Interviewer: The target is Cyclase, with this sequence: MHSTLIVARMDPEASLDVARQFAAFDATEMPDRMGTRRRQLFAYRGLYFHLQDFDADNGGELIEEAKSDPRFVRISEDLKPFIQAYDPATWRSPADAMATRFYSWESST

The starting nanobody is: DVQLQASGGGSVQAGGSLRLSCVASQNLYNNVFTGWYRQVPGSQRERVALIVNDLTDYAGSVEGRFTISRDNAKNSIYLQMNNLKPEDSAVYYCRAYFNEDYWGQGTQVTVSS

Computed backbone of the complex, before any changes:
């Protein structure tokens, strides 16, 4: 299982609106097409954390193809008023919002 | 610390227009989440309009009738309300969020049929 964590700014008052948007998106076949097995959204003092778990490490090609799907484009546009880049001055692409994993541990059981 | 002063409320007949204003005590940068909320006694406050980095969002009940705007030179946020309906009657609050929530004191809008 491969995981990604996106970090951004979110209006704390928007958390339910954002959750509703993802609930609608996750009810389609898009998670299966992207290889997404689990999605979790967290908020803390104006920060937004989006954790995704994927089936396999080769999901990069599936994600790139899925980014052109109208449903992916739609949710990305609809979320823009609520979720803003953490540091707009350094943001160049979605990869700039991705956290670096610097430690990992997993129980054998 | 940011203080917000809301004004422009009043009484109008259905179909009328009002423009709400909110003046901030310090500069509101484009990346500050700002907006207008409204509350009817006994109900939870609901978001009416939001603006951040010139992106806007509206509640479905007001879309096409209300317009939020910002004038950074005047530290001000506006809500233009057209074609007002009795169900738009509420206390309207402006809000800004950066690090903390800041709320205006509210301005009453009353729409009679």
């Amino acid at each position: 299982m491969h995981s990604t964590l996106i970090v951004a700014r979110m209006d704390p008052e928007a958390s339910l609106d954002v959750a509703r948007q993802f609930a609608a998106f996750d009810a389609t076949e898009m998670p299966d097409r992207m290889g997404t097995r689990r999605r979790q959204l967290f908020a803390y003092r104006g920060l937004y954390f989006h954790l995704q778990d994927f089936d396999a490490d080769n999901g990069g090609e599936l994600i790139e193809e899925a980014k052109s799907d109208p449903r992916f484009v739609r949710i990305s546009e609809d979320l823009k008023p609520f979720i803003q880049a953490y540091d707009p001055a350094t943001w160049r692409s979605p990869a700039d919002a991705m956290a670096t994993r610097f430690y990992s541990w997993e129980s054998s059981t | 610390d940011v203080q917000l002063q809301a004004s422009g409320g009043g009484s109008v007949q259905a179909g009328g227009s009002l423009r709400l204003s909110c003046v901030a005590s310090q500069n509101l940068y484009n990346n500050v989440f700002t907006g207008w909320y409204r509350q009817v006694p006994g109900s939870q406050r609901e978001r009416v309009a939001l603006i951040v980095n010139d992106l806007t969002d509206y509640a479905g009940s007001v879309e096409g009738r209300f317009t939020i705007s910002r004038d950074n030179a005047k530290n001000s946020i506006y809500l233009q309300m057209n074609n007002l309906k009795p169900e738009d009657s509420a206390v309207y609050y402006c809000r800004a969020y950066f690090n903390e929530d800041y709320w205006g004191q509210g301005t009453q809008v009353t729409v009679s049929s």

Designer: All structures and binding effects discussed here are computed, and none is measured.

Interviewer: Numbering each chain sequentially, the first variant gives the nanobody p.Asn30Asp, p.Asp57Gly and p.Tyr97Phe. What do the original residues touch?

Designer: Asn30 has no steady contact. Asp57 rests on target Pro81 and Phe82, while Tyr97 lies against target Pro12 and Gly46, hydrogen-bonding to the latter's backbone. The variant ranks worse, with no reliable pose. Losing the tyrosine hydroxyl or Asp57's packing may contribute.

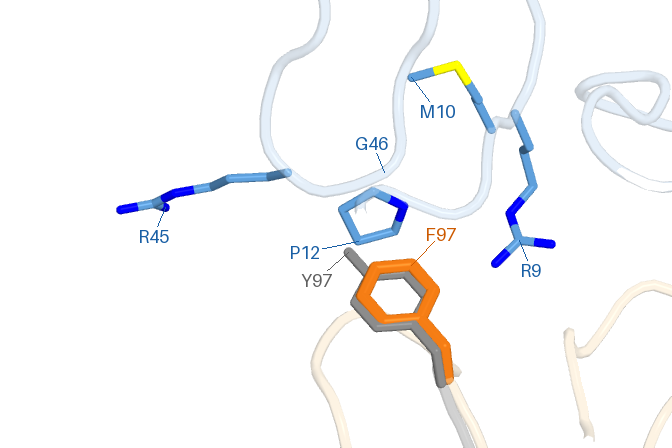
The p.Tyr97Phe site near target Pro12 and Gly46, with the old side chain gray, the new one orange and target residues blue. In every panel, a dashed line is a polar contact in that particular model; some don't hold up in repeat predictions, and the text doesn't count them.

Interviewer: What about p.Thr56Val, p.Arg95Met and p.Tyr97His?

Designer: Thr56 grazes target Pro81. Arg95, in CDR3 with Tyr97, forms a salt bridge with target Asp11 and leans on Glu13. Predicted binding is much weaker, and the placement is uncertain. Methionine cannot pair with that acidic patch, which is one plausible cause.

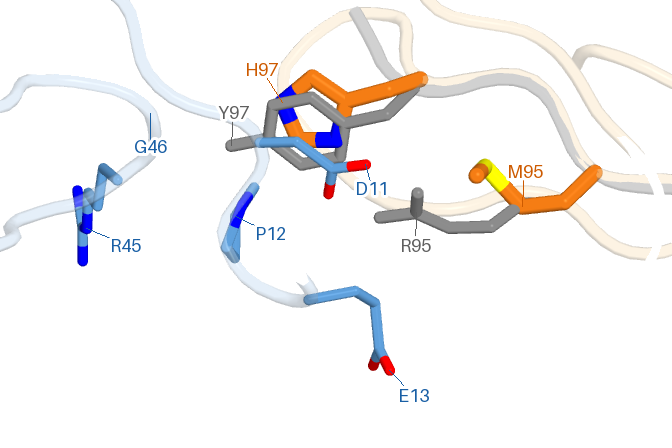
Mutations p.Tyr97His and p.Arg95Met, overlaid on the earlier pose, near target Asp11, Pro12 and Glu13.

Interviewer: And p.Leu50Glu, p.Leu55Tyr and p.Arg95Ser?

Designer: Both leucines belong to CDR2: Leu50 covers target Pro81 and Phe82, and Leu55 meets target Lys80. This ranks far worse, without a dependable pose. It removes Arg95's salt bridge and puts a charge beside a hydrophobic surface, and either could be costly.

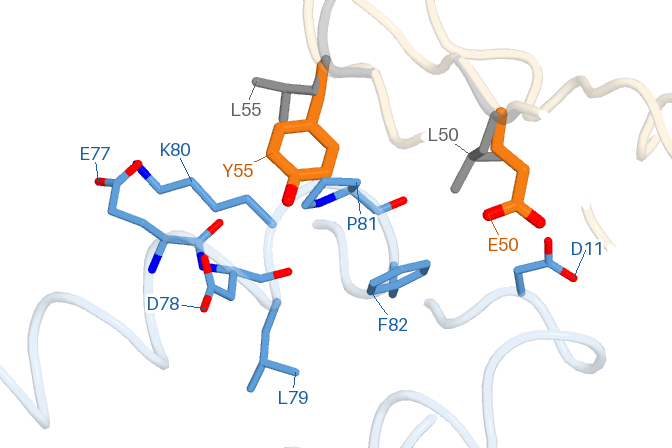
Mutations p.Leu55Tyr and p.Leu50Glu, overlaid on the earlier pose, near target Lys80, Pro81 and Phe82.

Interviewer: How do p.Phe33Tyr, p.Arg95Tyr and p.Tyr97Phe fare?

Designer: Phe33, in CDR1, sits centrally among target Arg9, Met10, Asp11, Phe82 and Gln84. The variant is a much poorer predicted binder and finds no convincing position. An added hydroxyl may crowd that site, but Arg95's charge and Tyr97's hydroxyl disappear too.

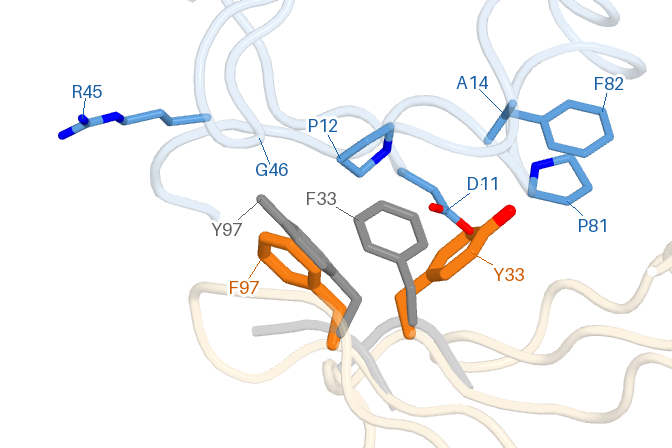
Mutations p.Phe33Tyr and p.Tyr97Phe, overlaid on the earlier pose, near target Asp11, Pro12, Gly46 and Phe82.

Interviewer: Next come p.Asn31Ser, p.Leu50Met and p.Leu55Lys.

Designer: Asn31 hydrogen-bonds through its backbone to target Arg9, and the leucines lie along the target's Lys80 to Phe82 stretch. Predicted binding is far weaker, so the starting design remains the current lead. No trustworthy pose emerges, though the new lysine might repel target Lys80.

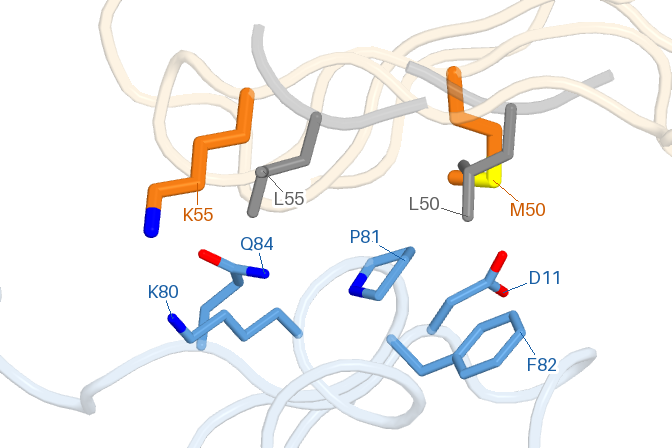
Mutations p.Leu55Lys and p.Leu50Met near target Lys80, Pro81 and Phe82.

Interviewer: What happens with p.Leu55Gly, p.Phe98Tyr and p.Asp101Glu?

Designer: Leu55 touches target Lys80, Phe98 has no stable partner, and Asp101 sits near the like-charged target Glu13. This ranks far better and becomes the current lead. Tyr98 packs against target Arg9 and makes a backbone hydrogen bond to it. Gly55 only brushes the target, while neighbouring Asp54 gains a salt bridge to target Lys80, perhaps because glycine frees the loop. Binder Tyr37 and Arg95 form a hydrogen bond and a salt bridge, respectively, with target Glu13, although Glu101 stays close to it. Binder Leu50 leaves target Pro81.

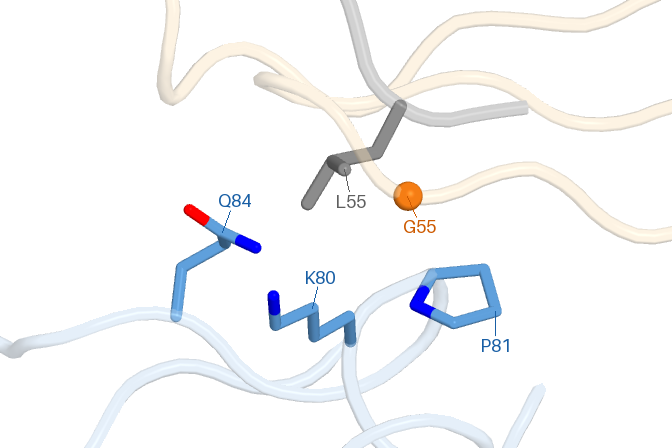
Mutation p.Leu55Gly near target Lys80, Pro81 and Gln84.

Interviewer: From there, what of p.Thr34Val, p.Gly55Leu and p.Glu101Asp?

Designer: Thr34 makes no lasting contact, and the other mutations restore the starting residues near target Lys80 and Glu13. Predicted binding is much weaker. Leu55 packs against target Lys80 and Pro81, but the binder loses Asp54's salt bridge, Tyr37's hydrogen bond and Phe33's contact with target Phe82. Tyr98 is still present, suggesting that it alone does not explain the earlier gain, though Val34 clouds the comparison.

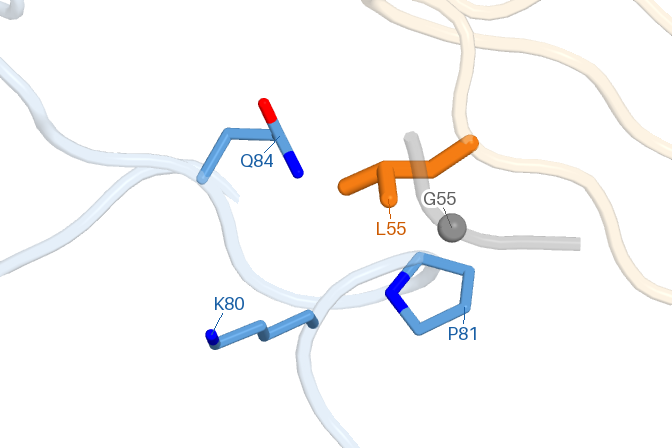
Mutation p.Gly55Leu near target Lys80, Pro81 and Gln84.

Interviewer: Consider p.Phe33Leu, p.Asn53Glu and p.Arg95Phe.

Designer: Phe33 fills its central site, Asn53 hydrogen-bonds to target Gln84, and Arg95 now bridges to target Asp11 and Glu13. The variant ranks far worse, with no credible pose. Giving up the central ring and the positive charge together probably removes too much support.

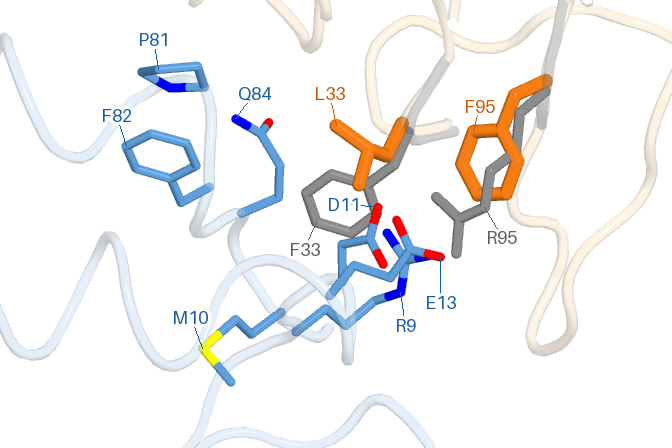
Mutations p.Phe33Leu and p.Arg95Phe, overlaid on the earlier pose, near target Arg9, Asp11, Glu13 and Phe82.

Interviewer: What do p.Tyr29Pro and p.Val52Ala do?

Designer: Tyr29 has no consistent contact, and Val52 sits against target Pro81 and Gln84. Predicted binding is stronger, making this the current lead. Ala52 keeps that packing and adds a backbone hydrogen bond to target Gln84, while Asn53 loses its own. Binder Asn31 trades its bond to target Arg9 for one to the Ala85 backbone, and nestles against target Gln84 and Pro88. Alanine may allow a closer approach, while Pro29, without a steady contact itself, may reshape CDR1.

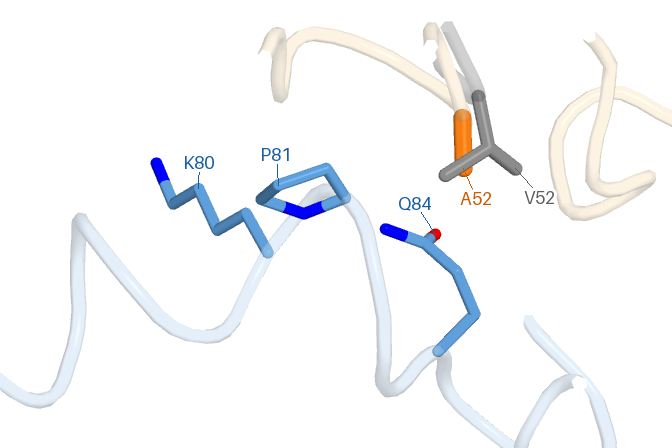
Mutation p.Val52Ala near target Lys80, Pro81 and Gln84.

Interviewer: Then p.Arg95Ile, p.Tyr97Ser and p.Asn99His?

Designer: Arg95 pairs with the target's acidic residues, Tyr97 covers target Pro12 and Gly46, and Asn99 skims target Arg9. The result is a far poorer predicted binder whose position is unresolved. CDR3 loses both charge pairing and an aromatic surface, which likely matters.

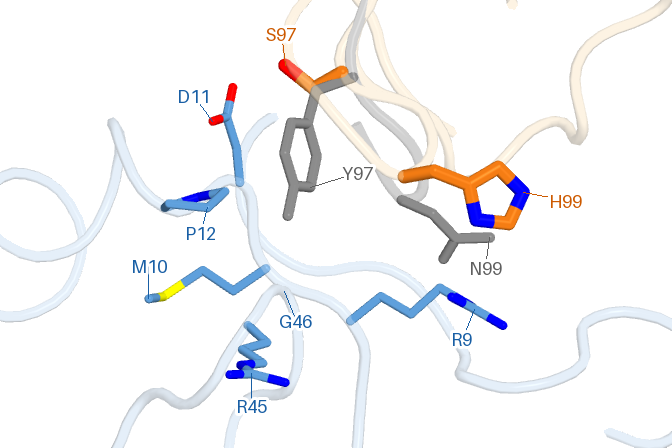
Mutations p.Tyr97Ser and p.Asn99His, overlaid on the earlier pose, near target Arg9, Pro12 and Gly46.

Interviewer: How about p.Asn31Val, p.Leu50Asp and p.Asp57Glu?

Designer: Asn31 bonds to target Ala85, Leu50 touches target Phe82, and Asp57 meets target Pro81 and Phe82. This ranks much worse and yields no reliable pose. Valine has no hydrogen-bonding side chain, and aspartate seems ill suited to covering an aromatic ring.

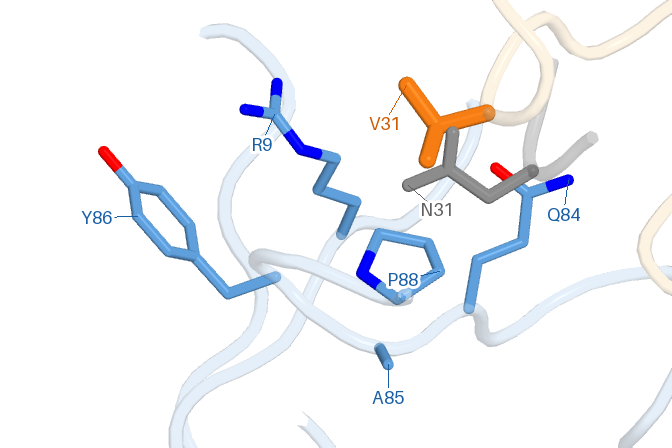
Mutation p.Asn31Val near target Gln84, Ala85 and Pro88.

Interviewer: Take p.Asn31Tyr, p.Tyr97Gln and p.Tyr98Asn.

Designer: Asn31 lies along the target's Gln84 to Pro88 segment, Tyr97 covers target Pro12 and Gly46, and Tyr98 holds target Arg9. Predicted binding is far weaker. Tyr31 rests on target Arg9 and Pro88 without the Ala85 bond, Gln97 shifts to target Asp11 and Pro12, and Asn98 merely grazes target Gly46. Ala52's hydrogen bond and Asp54's salt bridge also go, so the cost appears widely spread.

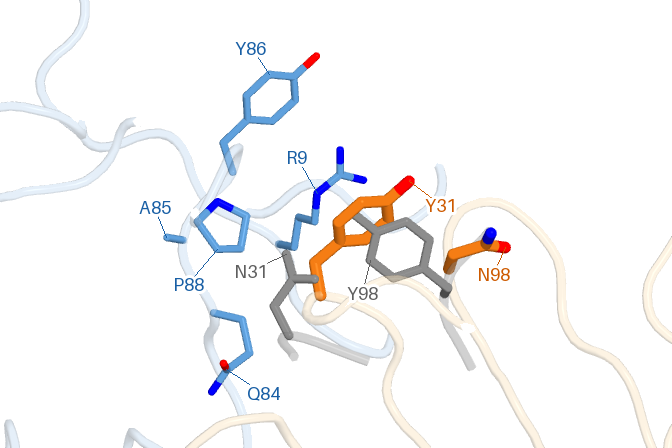
Mutations p.Asn31Tyr and p.Tyr98Asn near target Arg9, Ala85 and Pro88.

Interviewer: And p.Asn31Tyr with p.Asn53Thr and p.Gly55Asp?

Designer: Besides Asn31's contacts, Asn53 lightly touches target Gln84, and Gly55 skims target Lys80 and Pro81. The variant ranks far worse. Thr53 hydrogen-bonds to target Gln84 and Asp55 packs on target Lys80 and Pro81, but Tyr31 again lacks the Ala85 bond. Binder Phe33 and Ala52 slip off target Pro81, suggesting that the larger residues disturb the central fit.

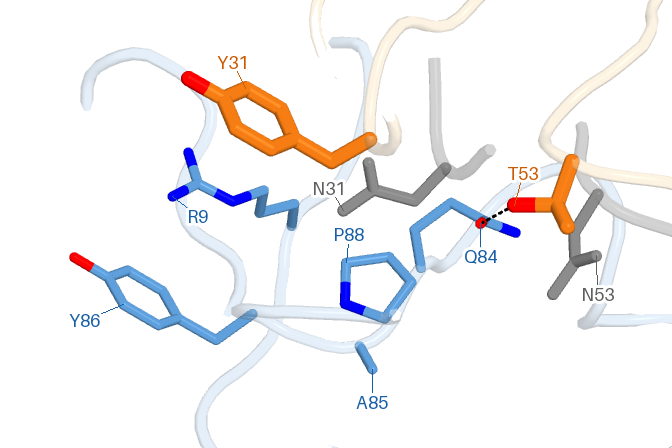
Mutations p.Asn31Tyr and p.Asn53Thr near target Arg9, Gln84 and Pro88.

Interviewer: What about p.Asn31Trp and p.Tyr97Val?

Designer: Asn31 bonds to target Ala85, and Tyr97 lies over target Pro12 and Gly46. This is a much poorer predicted binder. Trp31 meets target Arg9 and Pro88, Val97 hardly reaches target Asp11, and binder Tyr98 loses Arg9. Tryptophan may displace Tyr98, while valine looks too short to replace a ring.

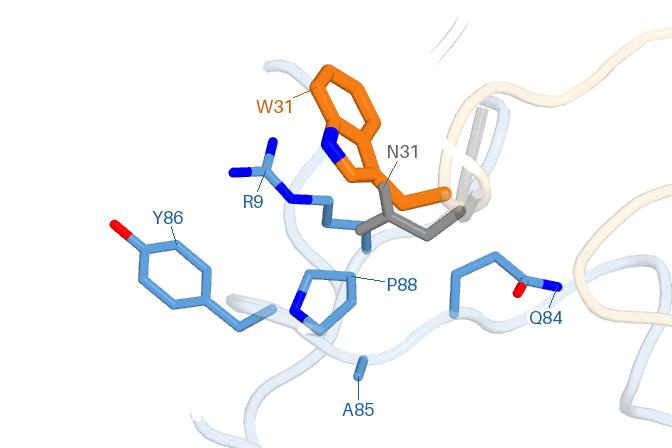
Mutation p.Asn31Trp near target Arg9, Ala85 and Pro88.

Interviewer: How do p.Thr34Leu, p.Asn53Gly and p.Asp57Lys compare?

Designer: Thr34 has no steady partner, Asn53 brushes target Gln84, and Asp57 rests on target Pro81 and Phe82. The variant ranks better and becomes the current lead. The new residues make essentially the same contacts, and binder Asp54 adds packing against target Lys80. Lysine's long hydrocarbon stem may suit the proline and phenylalanine, but the contacts do little to explain the gain.

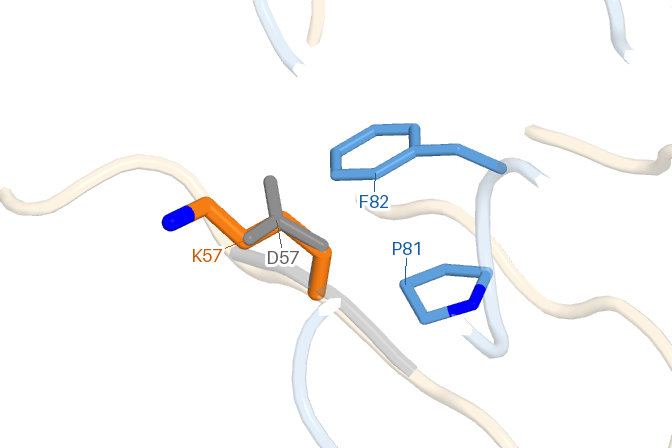
Mutation p.Asp57Lys near target Pro81 and Phe82.

Interviewer: What follows from p.Asn31Asp and p.Leu50Trp?

Designer: Asn31 now bonds to the backbones of target Ala85 and Tyr86, and Leu50 touches target Phe82. Predicted binding is much weaker. Asp31 forms a salt bridge with target Arg9 but loses those bonds, and Tyr98's hydrogen bond to Arg9 disappears. Aspartate cannot donate hydrogen bonds as asparagine's amide does, which may explain this. Trp50 still meets target Phe82, though its bulk could also contribute.

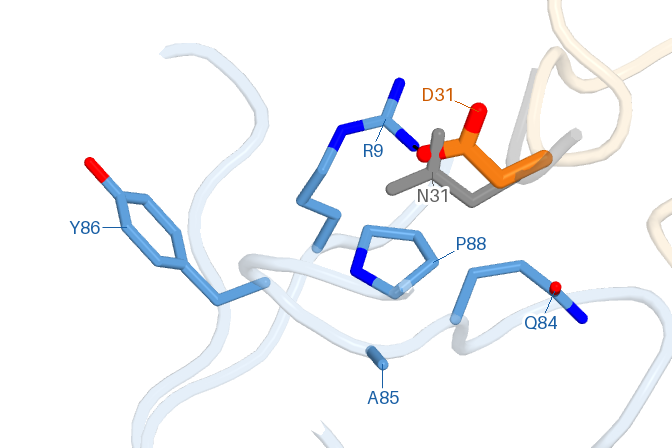
Mutation p.Asn31Asp near target Arg9, Ala85 and Tyr86.

Interviewer: And p.Asn31Pro, p.Phe33Tyr and p.Gly53Ala?

Designer: Asn31 holds those same backbones, Phe33 lies between the target's Arg9 to Asp11 and Pro81 to Gln84 stretches, and Gly53 grazes target Gln84. This ranks far worse, with an uncertain pose. Proline cannot supply the amide's bonds, and tyrosine may fit the enclosed site poorly.

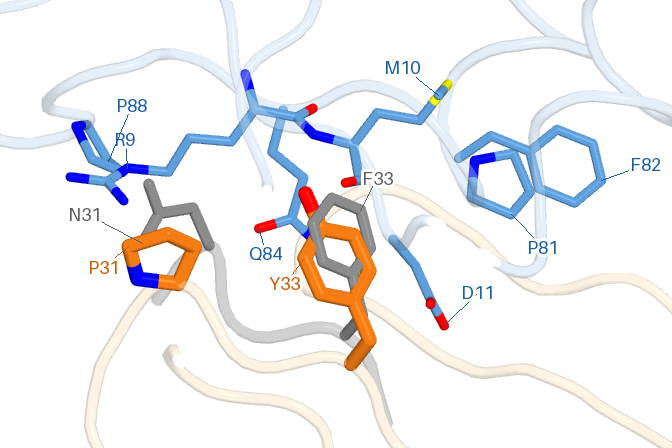
Mutations p.Phe33Tyr and p.Asn31Pro near target Arg9, Phe82, Gln84 and Pro88.

Interviewer: Which design is best overall?

Designer: The one carrying p.Tyr29Pro, p.Thr34Leu, p.Val52Ala, p.Asn53Gly, p.Leu55Gly, p.Asp57Lys, p.Phe98Tyr and p.Asp101Glu. It ranks far better than the start, and its interface is confidently predicted.

Its sequence is: DVQLQASGGGSVQAGGSLRLSCVASQNLPNNVFLGWYRQVPGSQRERVALIAGDGTKYAGSVEGRFTISRDNAKNSIYLQMNNLKPEDSAVYYCRAYYNEEYWGQGTQVTVSS

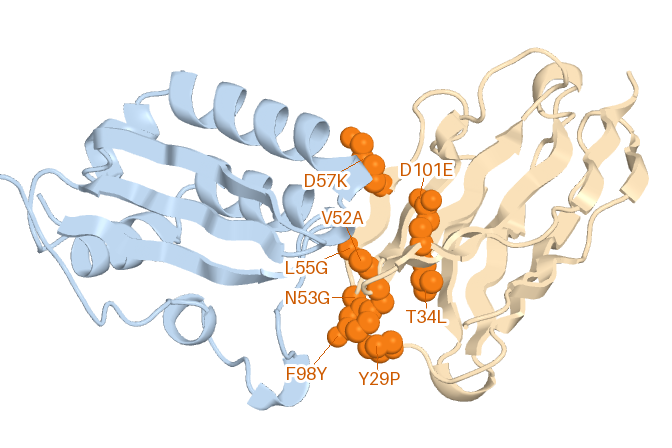
The final complex, with the target pale blue, the binder pale orange and side chains that differ from the start as orange spheres.

Interviewer: What does this target want from a binder?

Designer: The predictions favor a central Phe33 and an Asn31 that bonds to the backbone of target Ala85 and Tyr86. In CDR3, they favor Arg95 against target Asp11, Tyr97 over target Pro12 and Gly46, and Tyr98 on target Arg9. Framework Tyr37 and Arg47 supply polar and positive partners for target Glu13, with Arg47 also reaching target Asp17. In CDR2, they favor small residues at 52, 53 and 55, Asp54 paired with target Lys80, and Leu50 and Lys57 against target Phe82.

They disfavor removing Arg95's charge, replacing Phe33 or the CDR3 tyrosines, putting bulk or a negative charge at 31, and placing acids at 50. Every mutation arrives with others, so these preferences are inferences from combinations.